Comparing antibody Fv variants against a BFN domain-containing protein

The target was a BFN domain-containing protein from Deinococci: MDGMVRAVLEDIAVAGSGEFFVMLLKTAKGEFVPITIGHLEAMSILAGRSKERLPRPLSHDLMLSALELLGARIVRVEVTDLVTTDEGGTFYARLVLENRGIELELDARPSDALALAVRVDAPLWVAERVVERAGLSDFTGGAEA

The starting Fv, numbered sequentially along each chain (H: for heavy, L: for light, no prefix for target residues), was: VH: QVQLQESGPGLVKPSETLSLTCTVSGFSVSSYSLHWVRQAPGKGLEWLGVILSDGKTNYNTPFTSRLTISVDTSKNQFSLKLSSVTAADTAVYYCARSNFGNFDHWGQGTLVTVSS VL: EIVLTQSPDFQSVTPKEKVTITCRASQSVIIFLHWYQQKPDQSPKLLIKHANQLQSGIPSRFSGSGSGTDFTLTINSLEAEDAATYYCQQSVGQQATFGQGTKLEIK

Folding the sequences together gives this model.
């Protein structure tokens, strides 16, 4: 995985007095990448992590069932890029799928990719260029002085 | 063009309820989180509370028993009521809009004096 | 509650000097730390959002840095119009909080 670093979903935090949530990704090197997500996306990720069986499938449960029905599986999730504008930044991700020995790539929002990954315990990777632009070295310090 | 404007009485008697309205233009009150912040004379900024775009509220702890923030979507307004006021509630009151937690637009502020 | 402590409380400064103001959080606010300028009898004005992002329309002599608990606002080559009170504010928790403020005066 050239130019990529292994990561895990460390936490989902409430922010903006309940206005939004932050997915906190922790890299194997100890850096943290914060990704802002909405309430519905946070709930789906949390539901997937709980492993509790619900009476009806959520949208991400249905997506997994459709993939399985067609003979595909999720190999890994990659957070590939951060594109900045005057309004802020957008993170990009992709799902790497496998079907009969062939890898396929599907563009995805990081929130949807993580929602699926937590359900199947798929590995998470973050591009080094994303960590360089958005990574934090720790939570207790880090001011440039 | 985004604008916020506070209105209400500038003088309130002790033990009564302070009531302010923020009228907004250039955006809908239902699309953003809306806050009240105050500043006592010569003092710093004190966050009072928020009403979220879904109608839920969150108040600064000292004010939870006295503060009500509400929204009127038909008038594109939101309001503050602070009950049982004392001289310590004398301040300039600001309404503000947040976007991902920062306050990018503020009203002009209105001074409310609690006296006599 | 997340307490923000600014330093210094007050600074008298000469035009064209570099000025730094610090904000320390009692627990991590990640990057959700914002800076405001308030001139006498005016509303606060957003300068820096998300630790280091300059708000549209703010002069480039203003910059922000830091993450976690330690943050800095820098004014490169102070101008007379920068005499004001500066506040930090966090938005990571359930309740927003402000620092106590830093007043800058021109010598």
């Amino acid at each position: 995985m050239d130019g990529m670093v292994r990561a895990v979903l460390e936490d989902i935090a409430v922010a903006g007095s309940g206005e939004f949530f932050v997915m906190l990704l922790k890299t194997a090197k100890g850096e943290f990448v914060p990704i802002t997500i909405g309430h519905l996306e946070a709930m789906s990720i949390l539901a997937g992590r709980s492993k509790e069986r619900l009476p009806r499938p959520l949208s991400h449960d249905l997506m997994l069932s459709a993939l399985e029905l067609l003979g595909a599986r999720i190999v890994r999730v990659e957070v590939t890029d951060l594109v900045t504008t005057d309004e802020g930044g957008t993170f990009y991700a992709r799902l790497v799928l496998e079907n009969r020995g062939i890898e396929l790539e599907l563009d995805a929002r990081p929130s949807d990719a993580l929602a699926l990954a937590v359900r199947v315990d798929a590995p998470l990777w973050v591009a080094e260029r994303v960590v360089e632009r958005a990574g934090l070295s720790d939570f207790t310090g880090g001011a440039e002085a | 063009q985004v604008q916020l404007q506070e209105s209400g009485p500038g003088l309130v008697k002790p033990s009564e309820t302070l009531s302010l309205t923020c009228t907004v233009s250039g955006f809908s009150v239902s699309s953003y989180s809306l806050h009240w912040v105050r500043q006592a004379p010569g003092k710093g900024l004190e966050w009072l509370g928020v009403i979220l775009s879904d109608g839920k509220t969150n108040y600064n702890t000292p004010f939870t028993s006295r503060l009500t923030i509400s929204v009127d979507t038909s008038k594109n307004q939101f309001s503050l009521k602070l009950s049982s006021v004392t001289a310590a509630d004398t301040a300039v009151y600001y309404c503000a809009r947040s976007n991902f937690g920062n306050f990018d637009h503020w009203g002009q502020g209105t001074l409310v004096t609690v006296s006599s | 509650e997340i307490v923000l402590t600014q330093s210094p409380d007050f600074q008298s400064v000469t035009p064209k000097e570099k000025v730094t103001i610090t904000c320390r959080a009692s627990q991590s606010v990640i990057i959700f730390l914002h800076w405001y300028q308030q001139k006498p009898d005016q509303s606060p004005k957003l300068l820096i959002k998300h630790a280091n992002q300059l708000q549209s329309g703010i002069p480039s002599r203003f910059s922000g840095s830091g993450s976690g608990t330690d943050f800095t606002l820098t004014i490169n080559s102070l101008e007379a119009e920068d005499a004001a009170t500066y506040y930090c504010q966090q938005s990571v928790g359930q309740q927003a909080t402000f620092g106590q403020g830093t007043k800058l005066e021109i010598k």

All structures were model-generated, and the effects on binding were predicted from those interfaces rather than measured.

The first candidate carried H:F100E in CDR-H3, and its predicted affinity was higher than the start's. The starting Fv could not be placed reliably on the target. With glutamate, the position made a backbone hydrogen bond to E19, rested against F20 and hydrogen-bonded to T36. Without a starting pose, the source of the gain was unclear. This became the current lead.

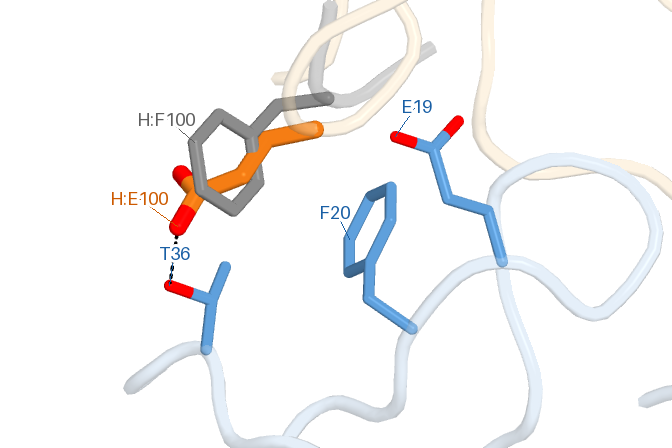
H:F100E beside E19, F20 and T36, with the old side chain gray, the new one orange and target residues blue. These views use one predicted model apiece and draw its polar contacts as dashes; only those that persist from model to model count as bonds in the text.

L:A96I in CDR-L3 had a positive predicted effect and was carried forward. Alanine had only grazed S17, whereas isoleucine lay against both G16 and S17. The larger side chain probably filled space beside this target loop.

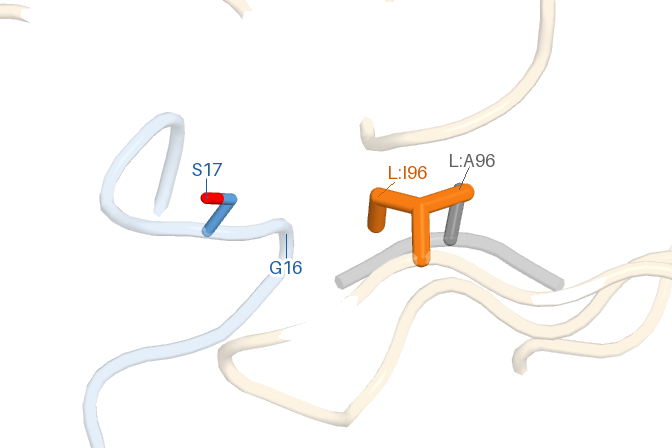
L:A96I with target residues G16 and S17.

Combining H:N99Y and H:E100D in CDR-H3 made predicted affinity much lower. In the current lead, H:N99 brushed E19, while H:E100 hydrogen-bonded to E19 and T36. The candidate had no dependable pose and was dropped. Tyrosine may have crowded the loop, or aspartate may have been too short, but neither change was tested alone.

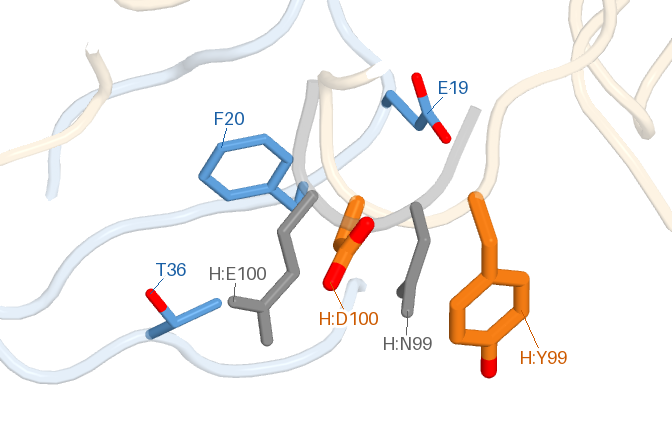
H:N99Y and H:E100D near target residues E19, F20 and T36.

For L:S28T in CDR-L1 together with L:I96T, the predicted effect was negative. L:T28 extended a marginal contact with F139 into packing along F139, T140 and G141. However, L:T96 lost G16 and scarcely reached S17. Target T36 also lost its hydrogen bond with H:E100 and its packing with L:F32. These losses plausibly outweighed the added contact, and neither change was kept.

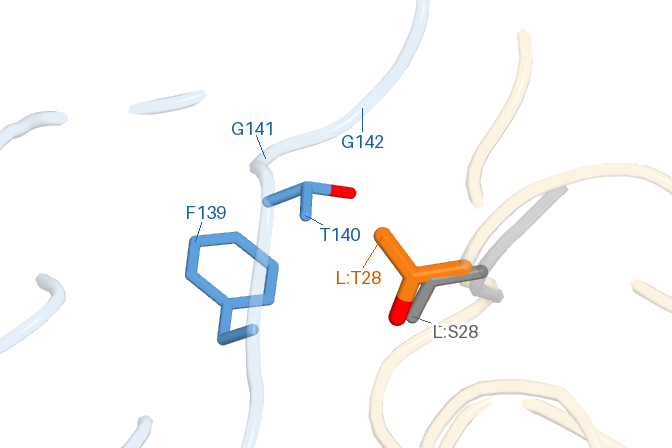
L:S28T alongside the target stretch from F139 to G142.

The next candidate paired L:F32L in CDR-L1 with L:Q94L in CDR-L3, and predicted affinity came out higher. The phenylalanine had touched F20, V22 and T36, while the smaller leucine retained only F20. L:L94 preserved the backbone hydrogen bond to S17 and added packing against V14 and S17.

Elsewhere, L:I30 reached L24, framework residue L:S67 met L136, and L:G93 formed a backbone-to-backbone hydrogen bond with V14. H:E100 lost its bond to T36, and L:I96 its contact with G16. Leucine was a reasonable partner for the nonpolar V14, but the gain could not be assigned to either change. Both entered the current lead.

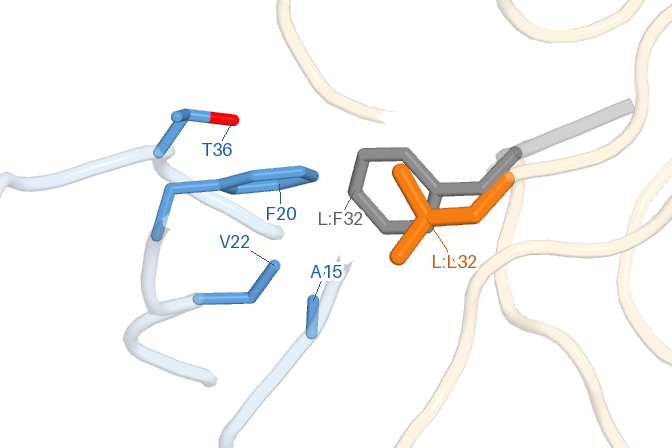
L:F32L among target residues A15, F20, V22 and T36.

With L:L32F and L:L94K, predicted affinity was lower. The restored ring regained V22 and T36, while lysine kept the backbone bond to S17 but lost leucine's packing. The H:E100 bond to T36 and the L:I96 contact with G16 returned, and H:N58 gained a hydrogen bond to S17. Meanwhile, packing disappeared between H:E100 and F20, L:I30 and L24, and L:S67 and L136. This suggested that the nonpolar contacts mattered more than those around T36. Both leucines stayed.

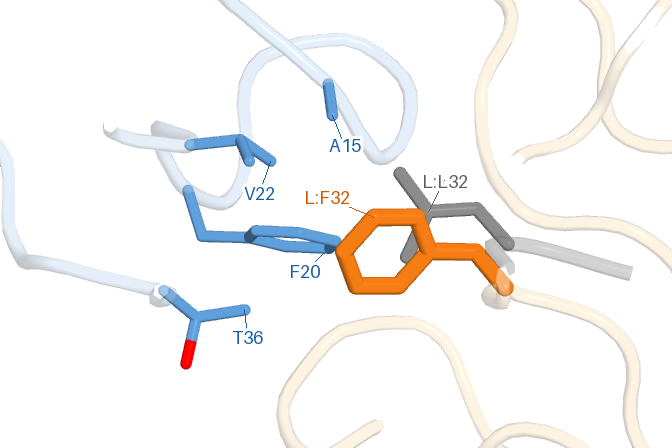
L:L32F shown with target residues A15, F20, V22 and T36.

H:S33R in CDR-H1 had a negative predicted effect and was set aside. Serine and arginine both sat against E19, so the contacts did not explain the drop. Despite the opposite charges, no salt bridge appeared.

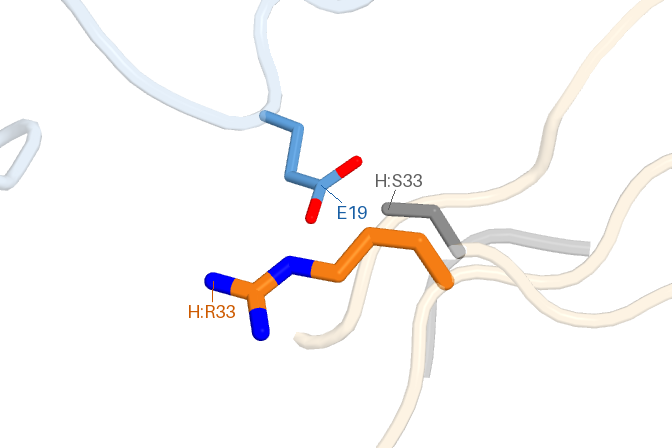
H:S33R next to target residue E19.

The predicted effect of H:S98K in CDR-H3 was strongly negative. Serine had hydrogen-bonded to E19, and with lysine the Fv had no reliable placement. A long, charged side chain probably could not fit where the short hydroxyl group met E19. Serine was retained.

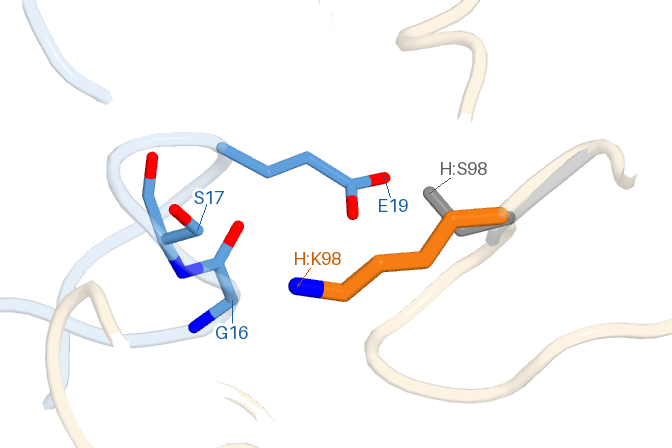
H:S98K laid onto the current lead's pose, with target residues G16, S17 and E19.

H:E100V left predicted affinity about the same. Valine kept the backbone hydrogen bond to E19 and the packing against F20, although contact with T36 was lost, as was that between L:I30 and L24. The glutamate's charge therefore seemed dispensable in this background, but the current lead was unchanged.

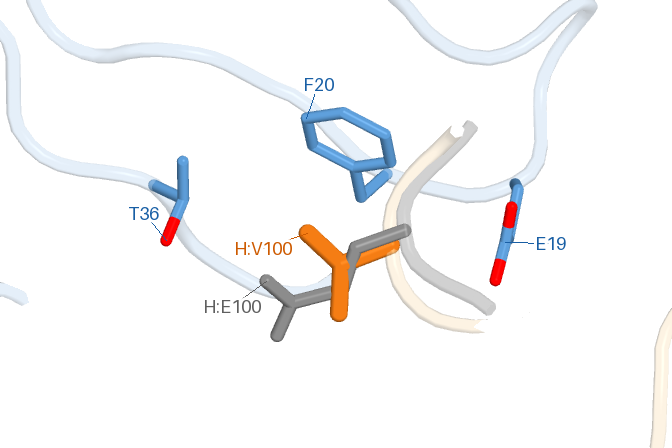
H:E100V with target residues E19, F20 and T36.

For L:S28I, the predicted effect was neutral. Both residues leaned on F139, so the extra hydrophobic bulk found no new partner, and the change was not carried forward.

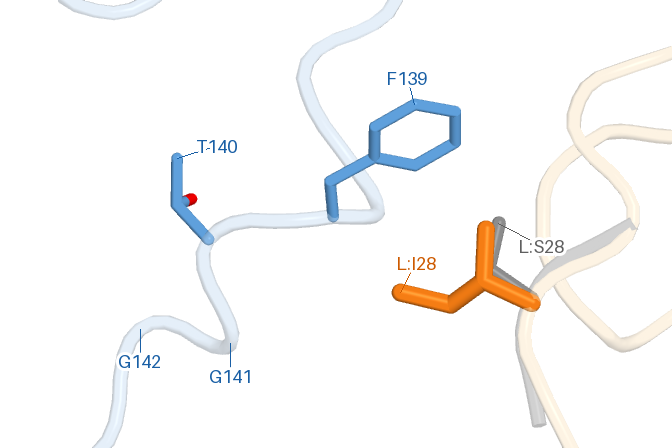
L:S28I beside target residues F139 through G142.

Predicted affinity was essentially unchanged by L:I96M. Methionine contacted G16 where isoleucine had contacted S17, and H:G101 lost its backbone hydrogen bond to E19. Either sizeable nonpolar residue appeared able to cover this loop. Isoleucine stayed.

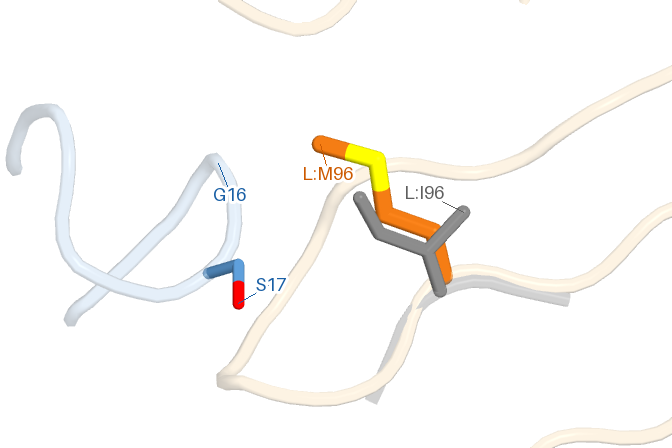
L:I96M near target residues G16 and S17.

A candidate with H:L52N in CDR-H2 and L:Q55N in CDR-L2 had a roughly neutral predicted effect. H:N52 exchanged leucine's packing against G18 and E19 for a hydrogen bond to the S17 backbone. H:N58 also gained a bond to S17, while L:I30 lost L24. Neither L:Q55 nor L:N55 touched the target consistently. The polar gains may have balanced the lost packing, and the pair was not adopted.

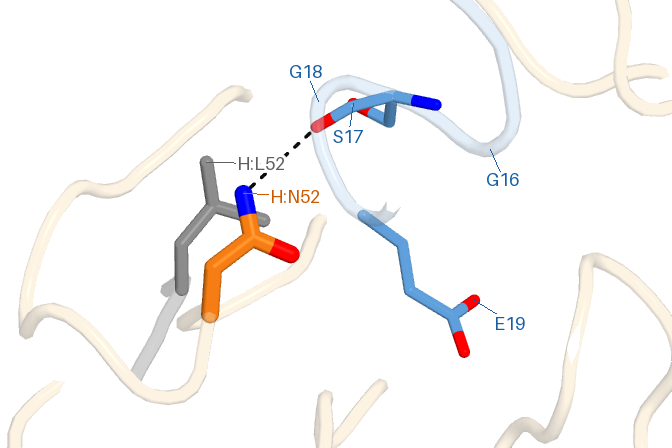
H:L52N with target residues G16, S17, G18 and E19.

H:S33R combined with L:L94E gave far lower predicted affinity. The original residues had contacted E19 and the V14/S17 patch, respectively, but the candidate yielded no trustworthy pose and was discarded. Because H:S33R alone had been less damaging, the glutamate probably added to the harm, perhaps by placing a charge against V14.

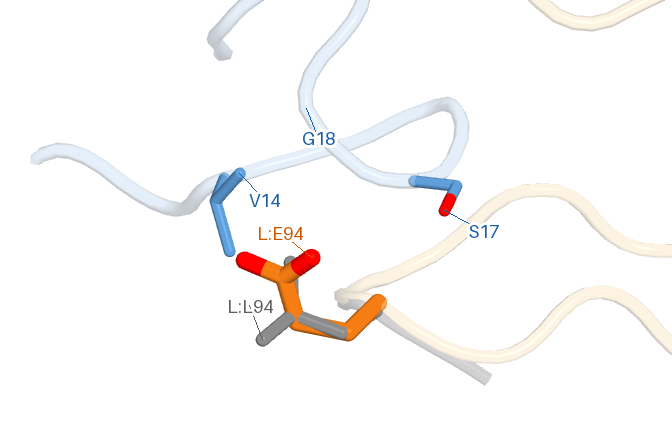
L:L94E with target residues V14, S17 and G18.

With H:L52K, the predicted effect was negative, so leucine remained. Lysine hydrogen-bonded to the S17 backbone and still touched G18, and H:N58 gained a bond to S17. However, E19 lost both its packing with this position and its backbone bond from H:G101. Each loss had been tolerated in another candidate, so their combination, or lysine's length and charge, may have been responsible.

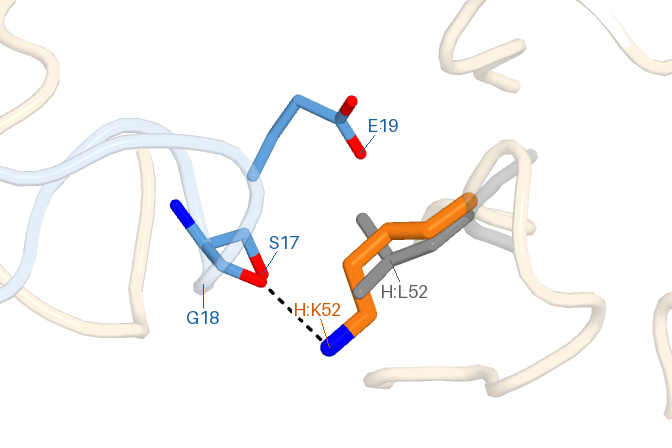
H:L52K beside target residues S17, G18 and E19.

H:S33H lowered predicted affinity and was not kept. Histidine lay against E19 as serine had, but H:E100 lost F20 and L:I30 lost L24. Taken with the arginine result, this suggested that the position had little room for a large side chain.

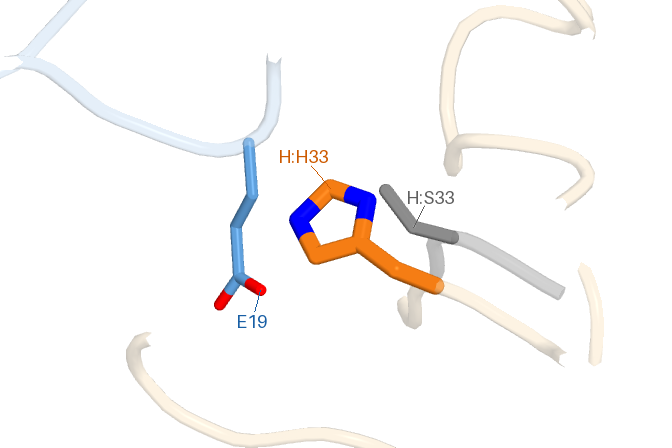
H:S33H with target residue E19.

The best design overall carried H:F100E, L:F32L, L:Q94L and L:A96I, with a confidently modelled interface and much higher predicted affinity than the start. Its sequence was: VH: QVQLQESGPGLVKPSETLSLTCTVSGFSVSSYSLHWVRQAPGKGLEWLGVILSDGKTNYNTPFTSRLTISVDTSKNQFSLKLSSVTAADTAVYYCARSNEGNFDHWGQGTLVTVSS VL: EIVLTQSPDFQSVTPKEKVTITCRASQSVIILLHWYQQKPDQSPKLLIKHANQLQSGIPSRFSGSGSGTDFTLTINSLEAEDAATYYCQQSVGLQITFGQGTKLEIK

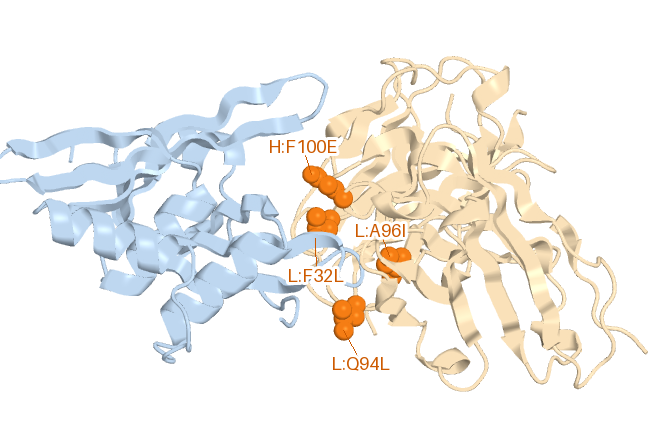
The whole final complex, with the target pale blue, the binder pale orange and side chains that differ from the start as orange spheres.

Overall, the predictions favored a close fit around the target segment from V14 to F20. At E19, that meant small side chains at H:S33 and H:S98, the latter supplying a hydrogen bond, along with backbone bonds from H:E100 and H:G101. Valine served about as well as H:E100 against F20, and asparagine appeared an acceptable substitute for H:L52. Around V14, G16 and S17, the favored arrangement combined backbone bonds from L:S91, L:G93 and L:L94 with isoleucine or methionine at L:96, supported by H:W47 and H:N58.

Leucines at L:32 and L:94, facing F20 and V14, were favored as a pair. L:I30 and L:I31 covered the nonpolar surface of L24, P34, L136 and F139, though neither was varied, and nearby L:28 accepted serine or isoleucine. The predictions disfavored bulky or positively charged replacements at H:33, H:52 and H:98, despite the negative charge on E19. They also went against combinations that put a charge at L:94, threonine at L:96, or tyrosine at H:99 with aspartate at H:100.